Researcher: A tryptophan sits on a helix of this target, a DUF1353 domain-containing protein, with a cluster of arginines nearby.

The target sequence is: MERFPDELVLRKLNGSEWEVQARFRYWSARLLWWIEVPAGFTTDLASIPWFGRWYVSVDGDHTKAAVVHDYLYTRASAATFPSLTRREADRVFREALRLRGVGPIKTWIMYAAVRIGGGRMYRDE

The starting minibinder, of 94 residues, is: QRRRLLIVIFSGAEVRDVSDLSPGEIVEIFERAGREALERDPDVEIEVDLDVDEDGTAVVEAQFGDVNVILIYPDDEDDARRLYERVSARLASL

Here is the predicted structure of the unmutated complex.
Amino acid sequence: MERFPDELVLRKLNGSEWEVQARFRYWSARLLWWIEVPAGFTTDLASIPWFGRWYVSVDGDHTKAAVVHDYLYTRASAATFPSLTRREADRVFREALRLRGVGPIKTWIMYAAVRIGGGRMYRDE
Amino acid sequence: QRRRLLIVIFSGAEVRDVSDLSPGEIVEIFERAGREALERDPDVEIEVDLDVDEDGTAVVEAQFGDVNVILIYPDDEDDARRLYERVSARLASL
Repeated sequence: MERFPDELVLRKLNGSEWEVQARFRYWSARLLWWIEVPAGFTTDLASIPWFGRWYVSVDGDHTKAAVVHDYLYTRASAATFPSLTRREADRVFREALRLRGVGPIKTWIMYAAVRIGGGRMYRDE
Repeated sequence: QRRRLLIVIFSGAEVRDVSDLSPGEIVEIFERAGREALERDPDVEIEVDLDVDEDGTAVVEAQFGDVNVILIYPDDEDDARRLYERVSARLASL
């Protein structure tokens, strides 16, 4: 089964914001469900830690995982995943990074970054 | 021989191969991190968790405010669970 069946199509908005142009799906084995990022979703890709070569790439190995993770942090995703904790959303990010081919060490570093940095941003609650 | 064990401490991002350390020495790493976090903030919340990835990698993770300590067992969930229990007990006693 293709876990990322859709192409990620982003449009640059302003500053560091991007808008998803077409529905973008990810199958999460951790959730046993599809995460559907709707067209029109905007993100600044905050889940991507600043490393020179990683920060500015929108077609890097990690970008699809970052979009999924940013979406799970929003209230809109609570319609589908009302009980999803921040910890579980961060674990889905780790899952998705590995599926995109991000190496184990980088995956763990990116996971640790969102564990430390994401608390007050999760679902604006 | 165990494969690489990884400890990641964000805020300075340290990666260490701890394959040569005893389980007790590894527990002391978690305890030291917890004691230092409590010295900085006596009200800090300490979370300890055990997780297993799709590829069988088992992980013991502790969060102490802005510090995250992650111990990775590439293919030994049983040892990870035993360490998790020891770390949980030690950190609960702080």

How do they meet?

Modeller: All the structures and outcomes here are computed predictions, and none is a laboratory measurement. The binder's third strand lines up Glu47, Asp49, Asp51 and Asp53 opposite target arginines. Binder Val59, Ile70 and Ile72 rest against the tryptophan, target Trp108, while binder Glu61 reaches target Tyr111 and Arg115. Each step is compared with the working design, meaning the best so far.

Researcher: What happens with Glu47→Pro, in the binder's third strand?

Modeller: It ranks worse, so Glu47 stays. The glutamate forms salt bridges with target Arg87 and Arg115, whereas proline finds no lasting partner. Losing that attraction is the likely cost, and proline's missing backbone NH may also suit a strand poorly.

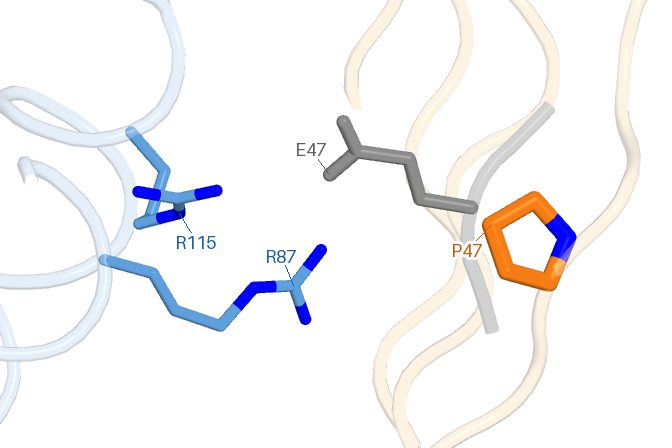
Glu47→Pro near target Arg87 and Arg115, with the old side chain gray, the new one orange and target residues blue. Here and below, any dashes link polar atoms that lie close in one sampled model; the text goes by what most predictions agree on, which may be fewer bonds.

Researcher: And Asp51→Trp, further along that strand?

Modeller: That is predicted to bind far more weakly and is dropped. Asp51 pairs with target Arg30, Arg91 and Arg94 and also lies against Arg91. With tryptophan the binder cannot be placed reliably, so its contacts are unknown. A bulky neutral ring is presumably a poor replacement for a small acid among arginines.

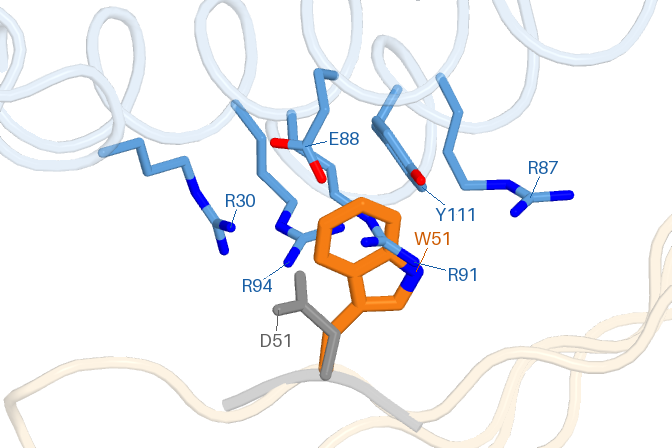
Asp51→Trp laid onto the earlier design's pose, among target residues including Arg30, Arg91 and Arg94.

Researcher: What about Glu61→Phe, in the fourth strand?

Modeller: The variant ranks worse, and Glu61 is retained. Phenylalanine lies against target Trp108 and Tyr111, but gives up glutamate's hydrogen bond to Tyr111 and salt bridge to Arg115. The binder also shifts, and its Asp51 parts from target Arg30 and Arg91. New contacts, such as binder Ile7 with target Ile109, apparently do not compensate.

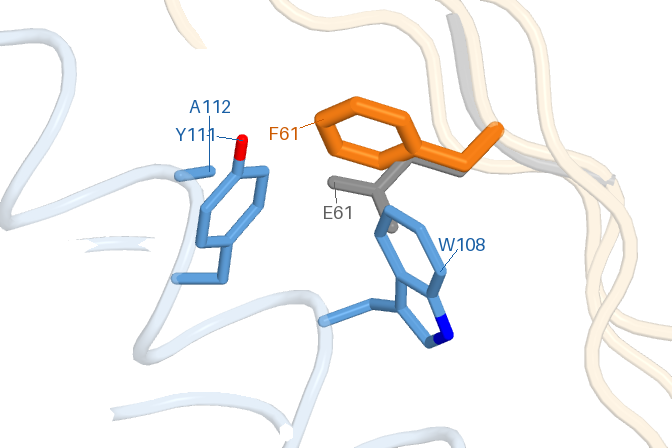
Glu61→Phe with the old binder laid onto the new pose, beside target Trp108, Tyr111 and Ala112.

Researcher: How does Ile72→Val, in the fifth strand, fare?

Modeller: It ranks better and enters the working design. Both side chains touch target Trp108, so shedding a carbon preserves the hydrophobic contact. Binder Glu61 also gains a salt bridge to target Arg91. Perhaps the smaller residue lets the sheet settle more comfortably against the target.

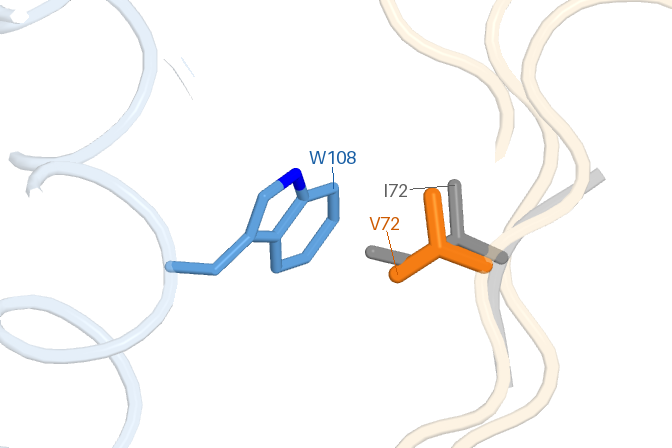
Ile72→Val beside target Trp108.

Researcher: Suppose Asp55→Pro, in a loop, comes together with Glu61→Gln.

Modeller: Predicted binding is far weaker, and neither is kept. Beforehand, Asp55 only grazes target Arg98, while Glu61 pairs with target Arg91 and Arg115 and hydrogen-bonds to Tyr111. Afterwards there is no dependable arrangement to inspect. Glutamine lacks the charge and proline constrains the loop, so either or both could be responsible.

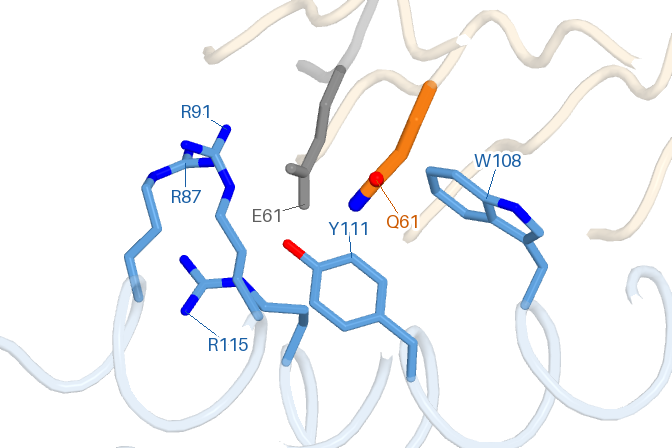
Glu61→Gln among target Arg87, Arg91, Trp108, Tyr111 and Arg115.

Researcher: What does Val59→Ser do in the fourth strand?

Modeller: It is predicted to bind far more tightly, so the working design now carries Ser59 with Val72. Serine sits against target Trp108 just as valine does, and the contacts do not explain so large a gain. A smaller, more polar side chain may simply fit better beside the ring.

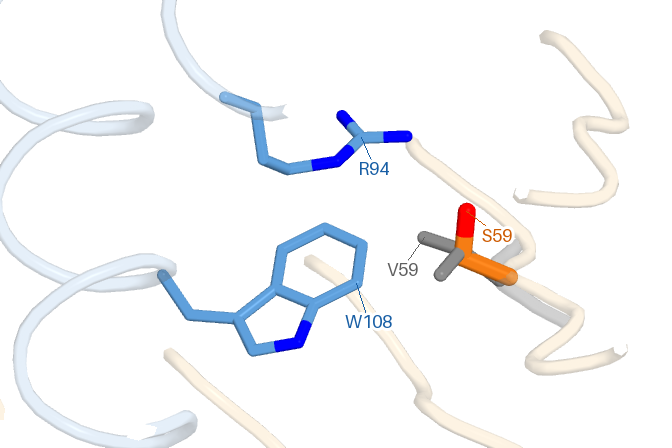
Val59→Ser with target Arg94 and Trp108.

Researcher: And the loop substitution Asp66→Asn?

Modeller: The ranking hardly moves, so Asp66 stays. Acid and amide alike only brush target Ile116. Binder Gln63 gains a hydrogen bond to the backbone of target Arg115, without evident benefit. The charge on this loop residue seems to matter little.

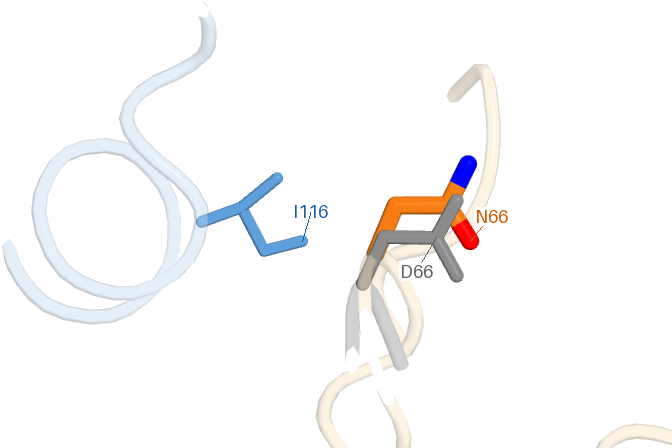
Asp66→Asn near target Ile116.

Researcher: Back in the third strand, what comes of Asp51→Ile?

Modeller: It ranks far worse and is discarded. Isoleucine still leans on target Arg91, but the salt bridges to Arg30, Arg91 and Arg94 vanish. Binder Glu61 also loses target Arg115, although binder Gln63 gains a hydrogen bond to target Arg87. Together with the tryptophan result, this suggests that position 51 needs its charge, and that hydrophobic contact cannot stand in for it.

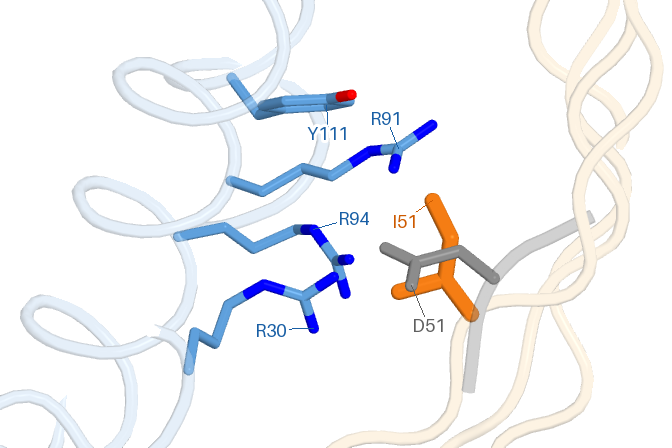
Asp51→Ile among target Arg30, Arg91, Arg94 and Tyr111.

Researcher: How about Val72→Lys, in the fifth strand?

Modeller: The design is expected to bind far more weakly, so Val72 remains. Lysine still touches target Trp108, but binder Glu61 no longer rests on target Tyr111, and a new hydrogen bond from binder Gln63 to target Arg87 brings no rescue. A long, positive side chain probably suits neither this hydrophobic spot nor the arginine-rich surroundings.

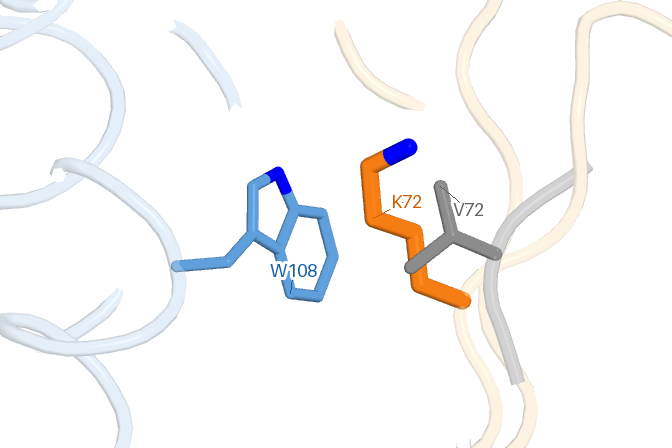
Val72→Lys beside target Trp108.

Researcher: What about Ile9→Ser in the first strand, with Phe10→Ser in the adjoining loop?

Modeller: This step ranks better, and both serines join the working design. Ile9 lies against target Ala112 and Ile116, and Phe10 has no stable partner, whereas each serine just skims Ile116. Contacts move along the strand: binder Leu6 picks up target Trp108 and Ile109, binder Val8 reaches target Phe51, and binder Ile7 leaves Trp108. That rearrangement may account for the gain, but neither substitution can be credited alone.

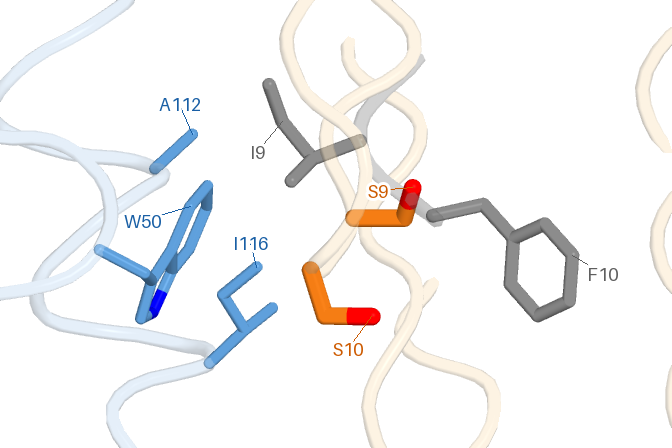
Ile9→Ser and Phe10→Ser with target Trp50, Ala112 and Ile116.

Researcher: What follows from Ile70→Val, in the fifth strand?

Modeller: Predicted binding is about the same, and Ile70 stays. Isoleucine spans target Trp108, Tyr111 and Ala112, while valine reaches only Trp108. A few other contacts go, including binder Val8 with target Phe51, and binder Val15 meets target Ile105. A slightly smaller branched hydrophobic residue appears to be tolerated.

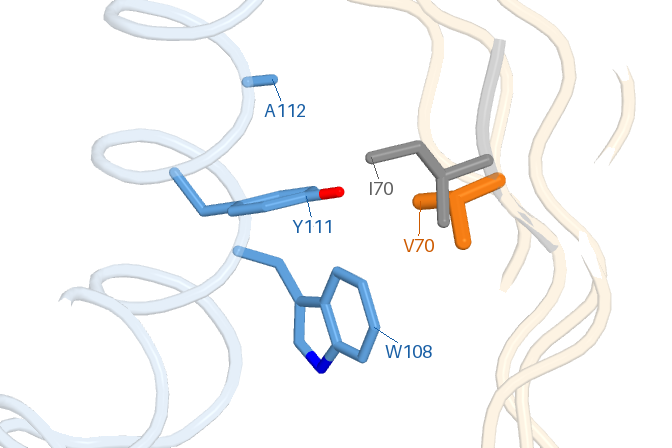
Ile70→Val with target Trp108, Tyr111 and Ala112.

Researcher: And Glu36→Asp, in the binder's first helix?

Modeller: It ranks about level with the working design and is not adopted. Neither residue makes lasting contact with the target, so shortening the side chain while keeping its charge plausibly leaves the interface alone.

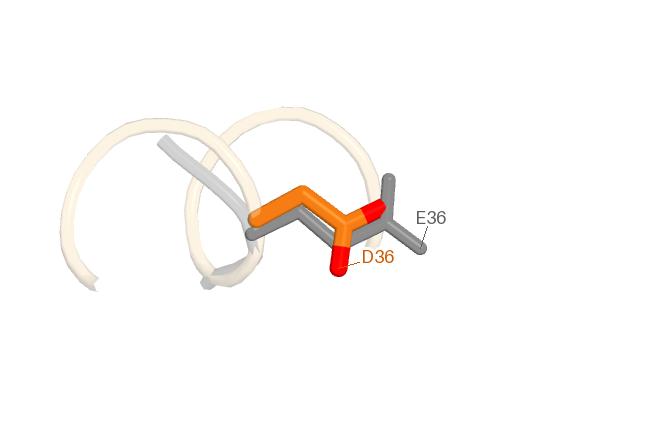
Glu36→Asp, with no target residue near enough to be drawn.

Researcher: What does Ser10→Ala do in its loop?

Modeller: There is no real change in rank, so Ser10 is kept. Serine grazes target Ile116, and alanine makes similarly faint contact with target Trp50 and Ile116. The hydroxyl therefore seems dispensable.

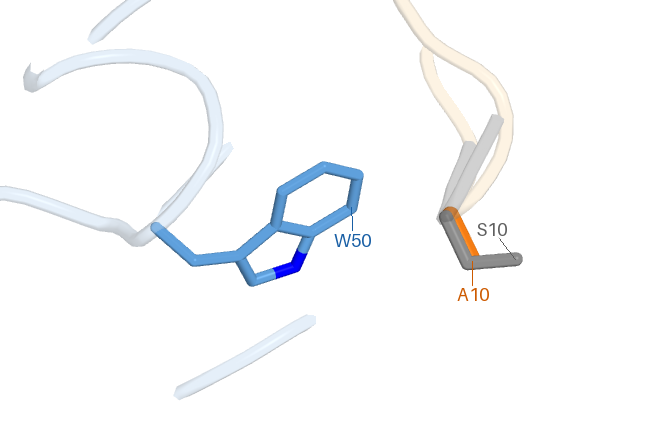
Ser10→Ala near target Trp50.

Researcher: Now take Glu54→Asp in a loop, together with Ile70→Lys in the fifth strand.

Modeller: The pair ranks far worse and is set aside. In the working design, Glu54 pairs with target Arg3 while sitting near the like-charged target Glu95, and Ile70 covers target Trp108, Tyr111 and Ala112. The variant has no trustworthy placement. A charge on that hydrophobic patch is a plausible cause, but the shorter acid could contribute too.

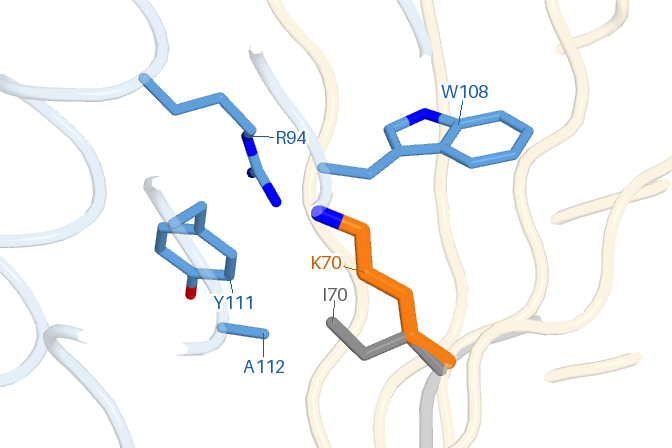
Ile70→Lys with target Arg94, Trp108, Tyr111 and Ala112.

Researcher: How does the loop substitution Asp66→Leu compare?

Modeller: Modelled binding is essentially unchanged, and Asp66 stays. Leucine, like aspartate, scarcely reaches target Ile116, and binder Val8 loses target Phe51. With an acid, an amide and a hydrophobic residue all ranking alike, this position looks peripheral.

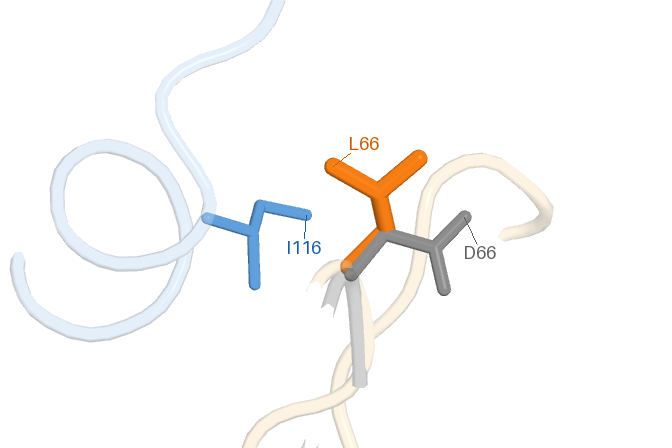
Asp66→Leu near target Ile116.

Researcher: And Ile70→Phe, in the fifth strand?

Modeller: That is predicted to bind more weakly, so isoleucine is retained. The ring touches the same target residues, Trp108, Tyr111 and Ala112, but other contacts change. Binder Glu47 loses its salt bridge to target Arg115 while binder Asp49 gains one to target Arg91. Binder Leu6 leaves target Ile109, and binder Val8 trades target Phe51 for Ile116. The extra bulk may disturb how the sheet sits.

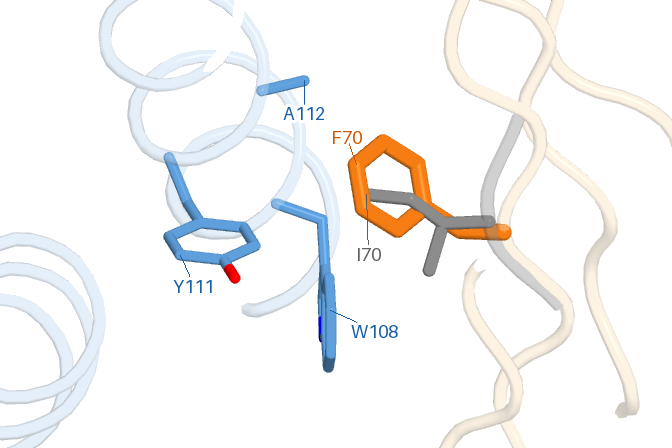
Ile70→Phe with target Trp108, Tyr111 and Ala112.

Researcher: What happens with Glu61→Lys, in the fourth strand?

Modeller: It ranks far worse, and Glu61 stays. Lysine still lies along target Tyr111 but loses the hydrogen bond, and puts a positive charge beside target Arg115 where glutamate makes a salt bridge. Several contacts elsewhere are reshuffled too. Turning attraction into repulsion probably explains much of the drop.

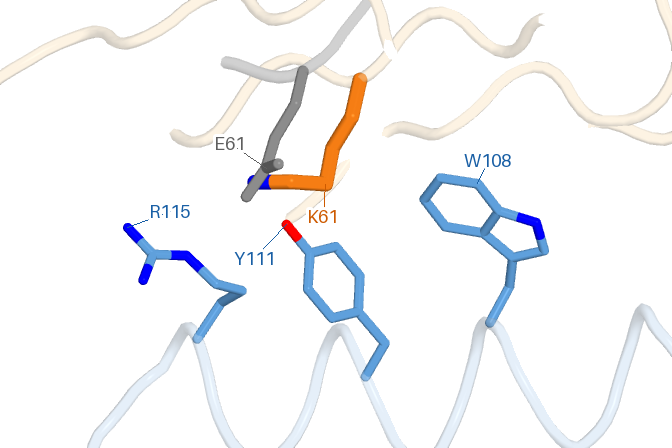
Glu61→Lys with target Trp108, Tyr111 and Arg115.

Researcher: Which design is best overall?

Modeller: The one carrying Ile9→Ser, Phe10→Ser, Val59→Ser and Ile72→Val. It ranks far better than the start, and its interface is predicted with confidence.

Its sequence is: QRRRLLIVSSSGAEVRDVSDLSPGEIVEIFERAGREALERDPDVEIEVDLDVDEDGTASVEAQFGDVNVILVYPDDEDDARRLYERVSARLASL

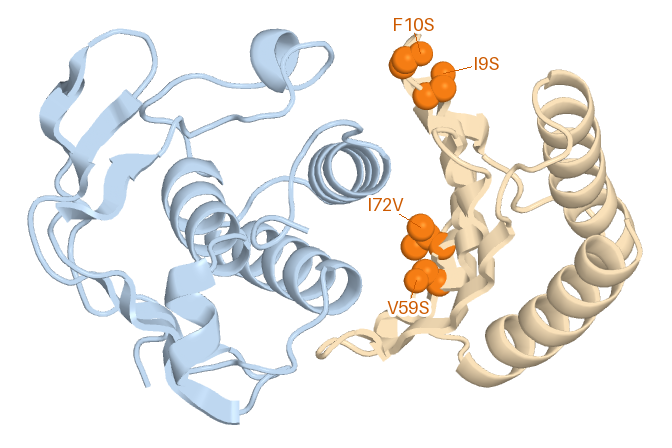
The whole final complex, with the target pale blue, the binder pale orange and side chains that differ from the start as orange spheres.

Researcher: So what does this target want from a binder?

Modeller: The predictions favor a sheet that offers acids to the arginines and compact side chains to the tryptophan. Binder Asp51 engages target Arg30, Arg91 and Arg94, binder Glu47 engages target Arg87 and Arg115, and binder Glu61 links target Tyr111 and Arg115. Every variant lacking one of these acids ranks lower. Binder Asp49, Asp53, Glu54 and Asp55 add salt bridges, though no step isolates their worth.

Around target Trp108, the favored binder residues are a small serine at 59, a branched isoleucine or valine at 70, and valine at 72. Binder Leu6 and Val8 extend the hydrophobic contact to target Ile109, Phe51 and Ala112, with small residues following at 9 and 10. Binder positions 36 and 66 tolerate the changes tried.

The predictions argue against trading the key acids for hydrophobic residues or proline, putting an aromatic ring at 70, or placing lysine at 61, 72 and probably 70, where it faces an already positive target.